The target was the N-acetyltransferase GCN5 from Bifidobacterium psychraerophilum: MGSNRTERLLLSRPTVDDLDVVHKLHADPRVWTHLPQGRHTSLEESRSMLKGWITDWDHEGIGYWIIRDLNEAFVGVGGIRMRHGCWNIYYRLAPEQWHHGYATEIARKALSTAHSLHPNMPVIINVLERNTASVRVAAHLGLLLVARDEDGSAANAERCIYADRPVEQSLVDAFLS

The starting antibody Fv had a heavy chain (HC) and a light chain (LC), each numbered sequentially: VH: EVQLQESGPSLVKPSQTLSLTCSVTGDPTTVPYWSWIRKFPGNKLEYMGYILLRSRASYHPSLKSRISITRDTSKNQYYLQLNSVTTEDTATYYCASNPPPVWGAGTTVTVSS VL: DIVLTQSPATLSVTPGDSVSLSCRASQSVIVLLHWYQQKSHESPRLLIKYASDLDSGIPSRFSGSGSGTDFTLSINSVETEDFGMYFCQQFQSNPNTFGGGTKLEIK

The predicted pose of the binder on its target:
């Protein structure tokens, strides 16, 4: 099993007390440059999302982490979530914490955790092509492109699905729908 | 920081299995994946496949039926097996740590009767 | 498979010249492309990672640019130790693939 930390980061399960940092992160237009319509515009939107993350942990014993550095400053959120019979990697970092390699560190911990829990279940990351920072994170983990499609939520966005193994088309279709 | 050294036979007969070892010194626990690449006479490079830190291997489709990439974590060794070799498998074989890619010195294997 | 086409196949130059080497992908690889140098009797040496990032210890006369399908390796003021083979590699898709190489040689 993985630990509650990485080399430079502390990982914890979310609680209701994390609402303010989660909302500040998801309401910040800088973190939504590649998909502006994803930005949270109300506290209730963030509360609903956070409740879902807490529920994942309560029912599955795993989910997305709240991430802090070793001085306990907020870094972001991220981890794994079971979706459509596979693990989905997610992360989102505070702009002040960008450019330290933290996204790669989190995603790598997420990948290793997924492999420890269910080694036969595919691991995927869904990224926008124009988010080249996240494309590089996927490549850093050794994930390879398994599908490309246009994102229906953004006019000219193209989604890239990277995975740790070949996947059946039905799985790709479920993720893109 | 890691250092890589390939080892194995320099001559293999057709139809046999080519077995190579990549021995790693340093601290490999932070390396996400390990790959095998070969360079044919005439300077063509082929990425044969890789193995993720914890178990999954991915292979070049043309080799999938006869290739195996495995590891022994207790020895810090990574292995290439290539079954049913022909003279077309004559090449210099490299292992590499990734990312960033760092290549071993390479070992030349000739397949000849 | 994503085909990488390198041009020119051979480039003959005098030390001090500035040169550009091309790598063209048959499909977009975004920025998932590395450049290598290989000198005679040596293993490949990483020069440029992710299309444009200079690897540690590589002289600043080397640079990389491009995204999508068109990539360029530039050497400003070629030095005698720069002669050898140059390869690009894409790592977006399985199989990973390499270009056929460009030989940089003394005129």
């Amino acid at each position: 099993m993985g630990s509650n930390r990485t080399e430079r980061l502390l990982l914890s399960r979310p609680t209701v007390d994390d609402l303010d940092v989660v909302h500040k992160l998801h309401a910040d237009p800088r973190v939504w440059t590649h998909l502006p319509q994803g930005r949270h515009t109300s506290l209730e939107e963030s509360r609903s999302m956070l409740k879902g993350w807490i529920t994942d942990w309560d029912h599955e014993g795993i989910g997305y982490w709240i991430i802090r550095d070793l001085n306990e400053a907020f870094v972001g959120v991220g981890g794994i979530r079971m979706r459509h019979g596979c693990w989905n990697i997610y992360y989102r970092l505070a702009p002040e914490q960008w450019h330290h390699g933290y996204a790669t560190e989190i995603a790598r911990k997420a990948l290793s955790t997924a492999h420890s829990l269910h080694p036969n279940m595919p691991v995927i990351i869904n990224v926008l092509e124009r988010n080249t920072a996240s494309v590089r994170v996927a490549a850093h983990l050794g994930l390879l492109l398994v599908a490309r499609d246009e994102d229906g939520s953004a006019a000219n966005a193209e989604r890239c699905i990277y995975a740790d193994r070949p996947v059946e088309q039905s799985l790709v279709d479920a993720f893109l729908s | 920081e890691v250092q890589l050294q390939e080892s194995g036979p320099s001559l293999v007969k057709p139809s046999q299995t080519l077995s190579l070892t990549c021995s790693v010194t340093g601290d490999p626990t932070t390396v996400p994946y390990w790959s095998w690449i070969r360079k044919f006479p005439g300077n063509k490079l082929e990425y044969m496949g890789y193995i993720l830190l914890r178990s999954r291997a991915s292979y070049h489709p043309s080799l999938k039926s006869r290739i195996s990439i495995t590891r022994d974590t207790s020895k810090n060794q990574y292995y290439l097996q290539l079954n049913s070799v022909t003279t077309e498998d004559t090449a210099t074989y490299y292992c590499a740590s990734n990312p960033p890619p760092v290549w071993g010195a390479g070992t030349t294997v000739t397949v000849s009767s | 498979d994503i085909v990488l086409t390198q041009s020119p196949a051979t480039l003959s130059v005098t030390p001090g010249d500035s040169v550009s080497l091309s790598c063209r992908a048959s499909q977009s690889v975004i920025v998932l492309l590395h450049w290598y140098q290989q000198k005679s009797h040596e293993s490949p040496r990483l020069l440029i990672k992710y299309a444009s990032d200079l690897d540690s210890g590589i002289p600043s006369r080397f640079s990389g640019s491009g995204s999508g399908t068109d990539f360029t390796l530039s050497i400003n003021s070629v030095e005698t130790e720069d002669f050898g083979m140059y390869f690009c590699q894409q790592f977006q898709s399985n199989p990973n693939t390499f270009g056929g190489g460009t030989k940089l040689e003394i005129k």

All structures and binding outcomes here were predicted by computation rather than measured.

## Trial 1: HC R56A

HC R56A, in CDR-H2, was predicted to be beneficial. The arginine had rested against target R165, putting like charges close together. Alanine made no stable contact, so the gain probably came from relieving repulsion, perhaps helped by a new contact between HC L52 and target D164. This design became the template.

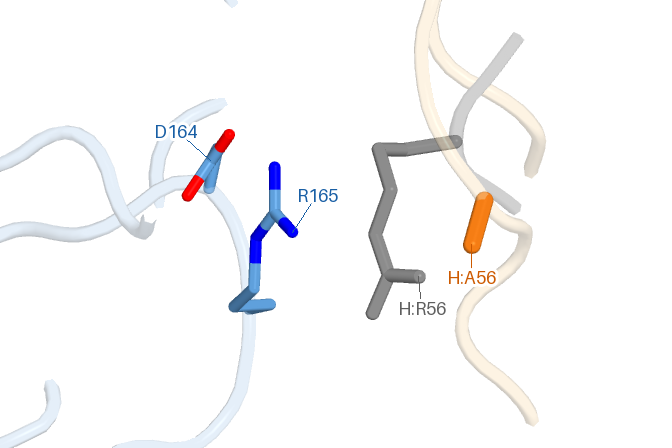
HC R56A near target D164 and R165, with the old side chain in gray, the new one in orange and target residues in blue. Only one of the repeated predictions is pictured each time, with dashes for its possible hydrogen bonds; the text counts only contacts that most of the models share.

## Trial 2: HC Y33R

With HC Y33R, in CDR-H1, predicted affinity was lower. Tyrosine had packed against target L141 and G142, whereas arginine only grazed target G142 to L144. HC Y50 also lost its hydrogen bond to the target backbone. A flexible, charged side chain seemed a poor substitute for a ring on this largely nonpolar patch, and the template was kept.

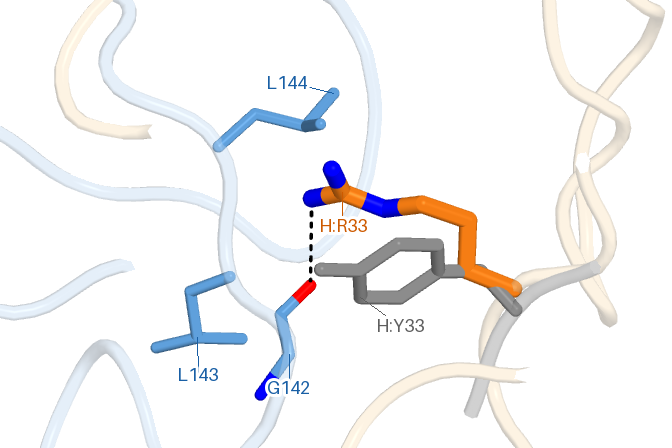
HC Y33R by target G142, L143 and L144, with the old binder overlaid on the new pose.

## Trial 3: HC L52I and LC S93G

Combining HC L52I (CDR-H2) with LC S93G (CDR-L3) was predicted to be neutral. Isoleucine preserved leucine's contacts with target G142 and D164, while LC position 93 only brushed the target with either residue. Neither mutation was carried forward.

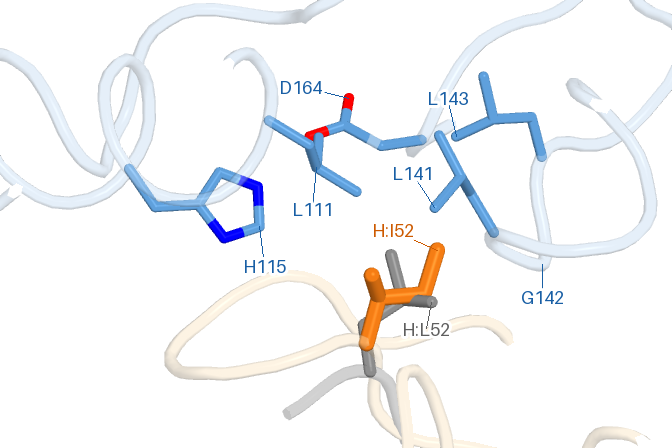
HC L52I among target L111, H115, G142 and D164.

## Trial 4: HC P32I and HC Y50F

HC P32I (CDR-H1) and HC Y50F (CDR-H2) together raised predicted affinity. Proline had hardly reached the target, but isoleucine packed against target R108 and L141. Phenylalanine stayed on target L144 while giving up tyrosine's hydrogen bond to the target G142 backbone.

HC T30 also gained a backbone hydrogen bond with target R108, and HC L52 and L53 met target L111. Broader hydrophobic packing plausibly explained the gain, though neither mutation was tested alone. Both entered the template.

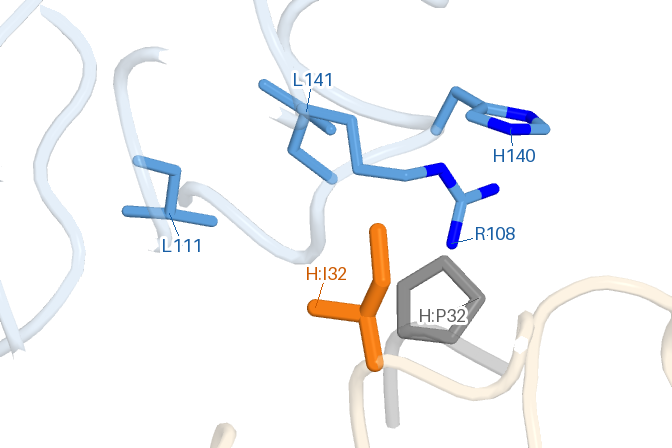
HC P32I beside target R108, L111, H140 and L141.

## Trial 5: HC S55G and LC N94K

The pairing of HC S55G (CDR-H2) and LC N94K (CDR-L3) was predicted to be strongly deleterious. The serine had only skimmed target P119, and the asparagine had lain against target L144. The mutant could not be placed reliably on the target, so its contacts offered no explanation. A charge beside the leucine or a looser CDR-H2 might have been responsible. The pair was dropped.

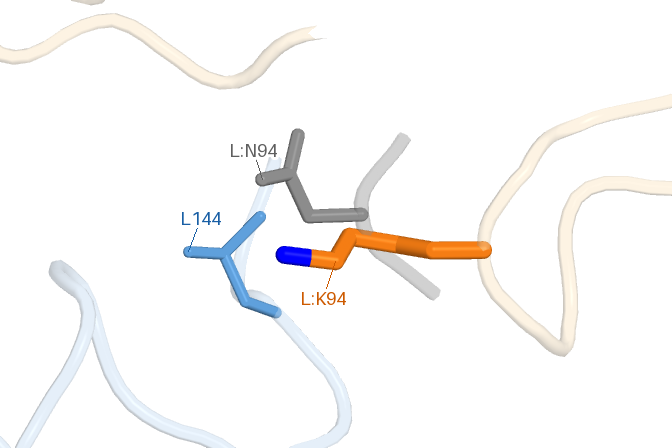
LC N94K next to target L144.

## Trial 6: HC T30D and LC Y50A

Predicted affinity was much lower with HC T30D (CDR-H1) and LC Y50A (CDR-L2). Aspartate replaced threonine's backbone hydrogen bond to target R108 with a salt bridge. Alanine still touched target R136, as tyrosine had, and added a backbone hydrogen bond.

However, the binder shifted: HC I32 left target R108 and L141, and HC Y33 moved from target L141 to L144. The new polar bonds apparently could not repay that lost packing. The template stood.

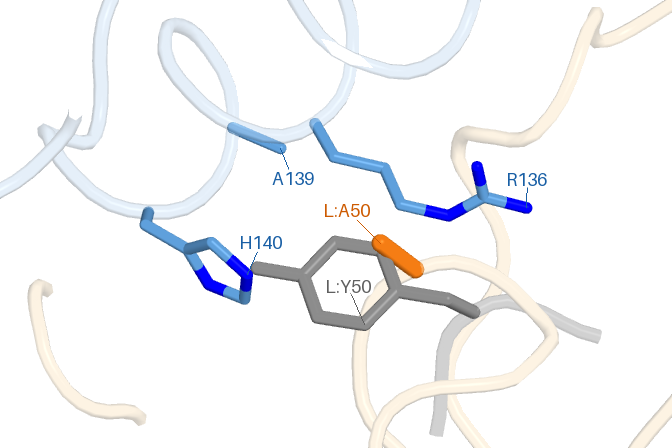
LC Y50A near target R136, A139 and H140.

## Trial 7: HC L52I

HC L52I, now alone on the updated template, left predicted affinity essentially unchanged. Isoleucine held on to target G142 and traded target L111 for H115 and D164. As in trial 3, these similarly sized hydrophobic residues appeared interchangeable. Leucine was retained.

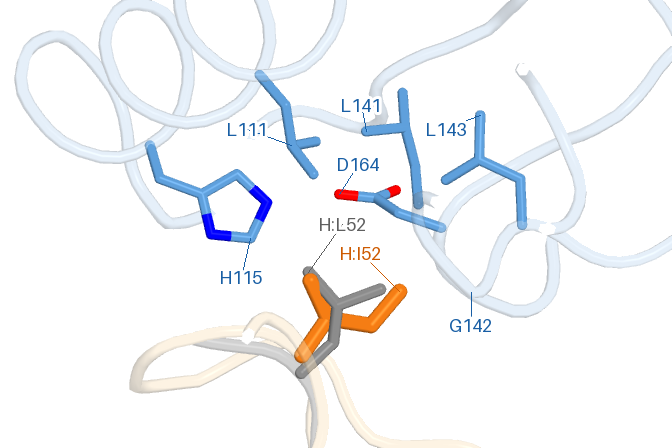
HC L52I with target L111, H115, G142 and D164 around it.

## Trial 8: HC I32M and HC L52T

HC I32M with HC L52T sharply reduced predicted affinity. Methionine kept isoleucine's contacts with target R108 and L141, but the smaller, more polar threonine lost leucine's hold on target L111 and G142. HC T30, Y33 and L53 lost contacts too. This pointed toward a need for hydrophobic bulk at HC 52, although methionine may have contributed. Both mutations were discarded.

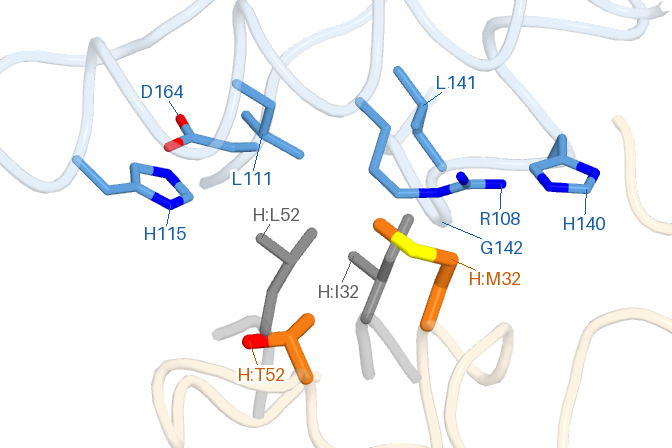
HC I32M and L52T facing target R108, L111, L141 and G142.

## Trial 9: LC L32Q

LC L32Q, in CDR-L1, was predicted to be deleterious. Leucine had nestled among target V135, A139 and Y162. Glutamine touched V135 and hydrogen-bonded to its backbone, but lost the others. The hydrogen bond seemed insufficient compensation for a snug nonpolar fit, and leucine stayed.

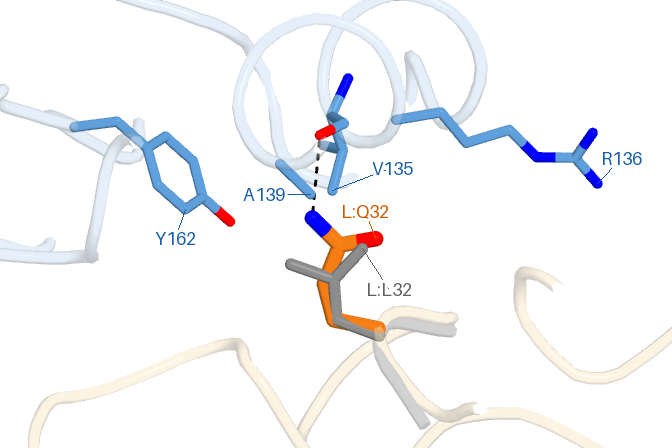
LC L32Q among target V135, R136, A139 and Y162.

## Trial 10: HC I32G and HC S58Y

Introducing HC I32G and HC S58Y (CDR-H2) gave far lower predicted affinity. Tyrosine packed against target L144 and P166, which serine had only grazed, but glycine surrendered isoleucine's contacts with target R108 and L141. The binder moved, pulling HC Y33 off target L141 and bringing HC R54 near the like-charged target R165. Either a missing anchor or added bulk could have driven the shift. Neither mutation was adopted.

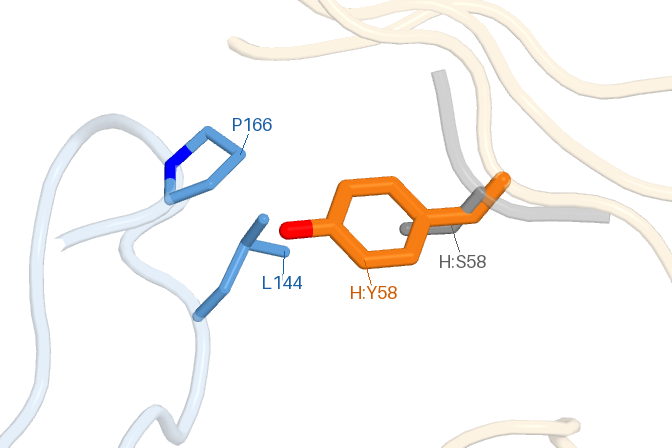
HC S58Y by target L144 and P166, with the old binder overlaid on the new pose.

## Trial 11: HC L53T and LC S93I

HC L53T (CDR-H2) plus LC S93I made little difference to predicted affinity. Threonine kept leucine's contact with target H115 but not L111, while isoleucine packed against target L145, which serine had scarcely touched. HC L52 slid toward target H115, and HC S55 gained hydrogen bonds. Gains and losses may have cancelled, and the template was unchanged.

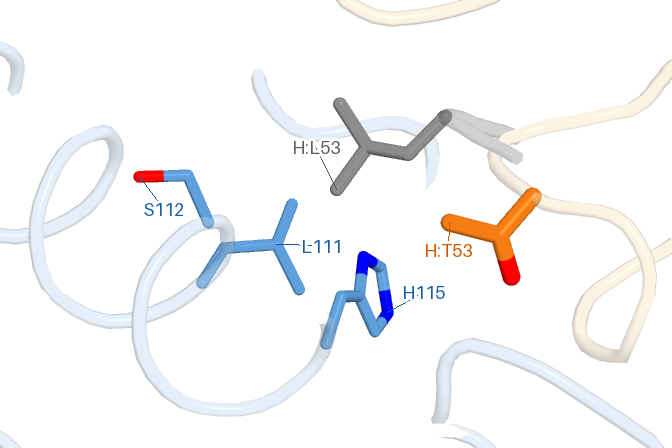
HC L53T alongside target L111, S112 and H115.

## Trial 12: LC L32Y

For LC L32Y, the prediction was strongly deleterious. No dependable binding pose emerged, so no new contacts could be read. Tyrosine was possibly too large for leucine's niche among target V135, A139 and Y162. Together with trial 9, this suggested that both size and nonpolar character mattered here. The mutation was rejected.

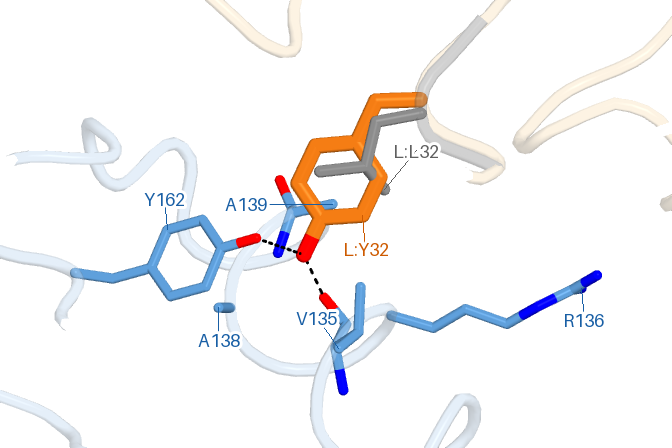
LC L32Y near target V135, A138, A139 and Y162.

## Trial 13: HC S58G and LC Y50D

HC S58G and LC Y50D were jointly predicted to be neutral. Glycine gave up only serine's glancing contacts. Where tyrosine had simply packed against target R136, aspartate added a salt bridge to it and a hydrogen bond to target H140. Elsewhere, HC T30 lost its hydrogen bond and LC Q92 its packing on target Y162.

The LC 50 ring thus looked replaceable, perhaps because a complementary charge could stand in for it, as alanine could not in trial 6. Neither mutation was kept.

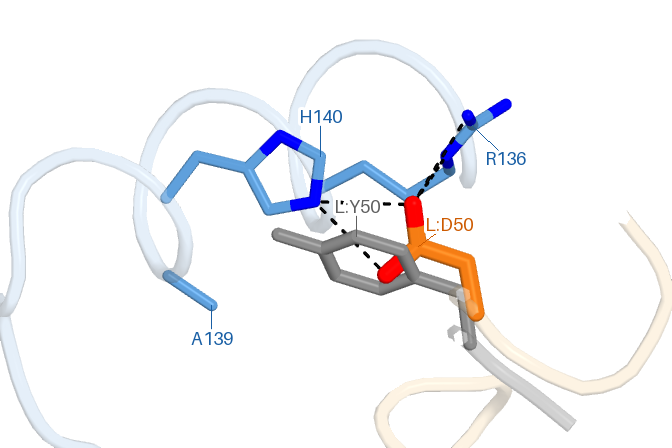
LC Y50D beside target R136, A139 and H140.

## Trial 14: HC Y33W and LC I30T

Predicted affinity held roughly steady with HC Y33W and LC I30T (CDR-L1). Tryptophan preserved tyrosine's packing on target L141 and G142 and also reached H140, consistent with this site suiting a ring better than arginine. Threonine retained isoleucine's contact with target E129 but lost V135, possibly offsetting any gain. The template remained as it was.

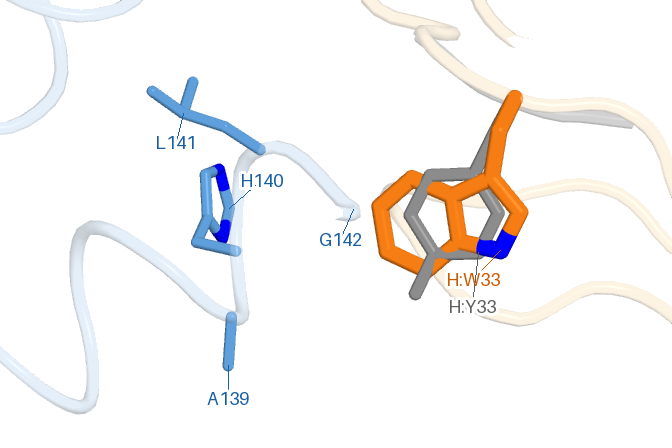
HC Y33W against target A139, H140, L141 and G142.

## Trial 15: LC F91M and LC N96L

The CDR-L3 mutations LC F91M and LC N96L had a neutral predicted effect. Methionine covered target A139 as phenylalanine had, and leucine packed on target L144, which asparagine had only brushed. The extra nonpolar contact brought no evident net benefit, and the pair was left out.

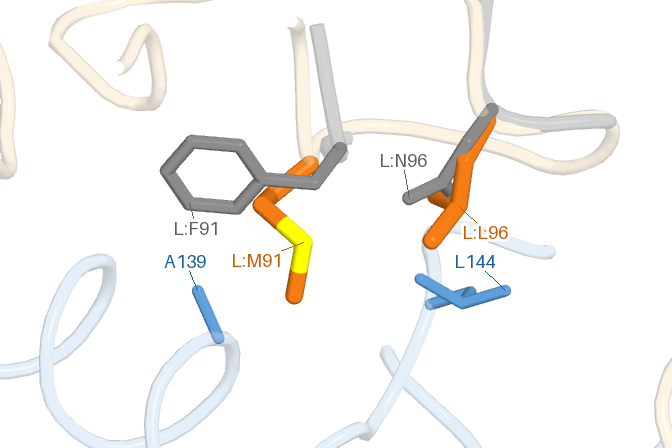
LC F91M and N96L near target A139 and L144.

## The final design

The best design was the template from trial 4, carrying HC P32I, Y50F and R56A. Its interface was modelled with confidence, and its predicted affinity was far higher than that of the starting Fv.

Its sequence was: VH: EVQLQESGPSLVKPSQTLSLTCSVTGDPTTVIYWSWIRKFPGNKLEYMGFILLRSAASYHPSLKSRISITRDTSKNQYYLQLNSVTTEDTATYYCASNPPPVWGAGTTVTVSS VL: DIVLTQSPATLSVTPGDSVSLSCRASQSVIVLLHWYQQKSHESPRLLIKYASDLDSGIPSRFSGSGSGTDFTLSINSVETEDFGMYFCQQFQSNPNTFGGGTKLEIK

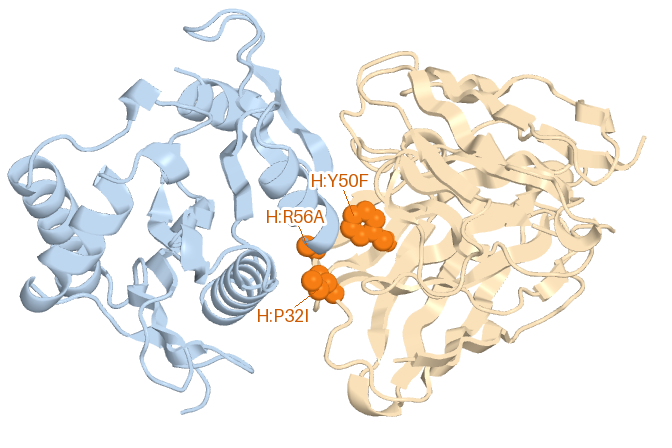
The final complex, with the target in pale blue, the binder in pale orange and the side chains changed from the start as orange spheres.

## What the predictions favored

On the HC, the predictions favored hydrophobic packing: isoleucine at 32 against target R108 and L141, an aromatic ring at 33 over target L141 and G142, phenylalanine at 50 on target L144, and leucine or isoleucine at 52 by target G142. At HC 56, small, uncharged alanine was preferred to arginine beside target R165.

On the LC, they favored leucine at 32 among target V135, A139 and Y162. Tyrosine or aspartate at 50 suited target R136, and phenylalanine or methionine at 91 suited target A139. LC D53 formed a salt bridge with target R136, and LC Q92 hydrogen-bonded to target L145 and Y162, though neither was varied.

The predictions argued against arginine at HC 33 or 56 and against polar or oversized residues at LC 32. Less certainly, since the mutations came in pairs, they disfavored shrinking HC 32 or 52 and placing lysine at LC 94. Overall, new hydrogen bonds and salt bridges did not raise predicted affinity when they came at the cost of hydrophobic packing.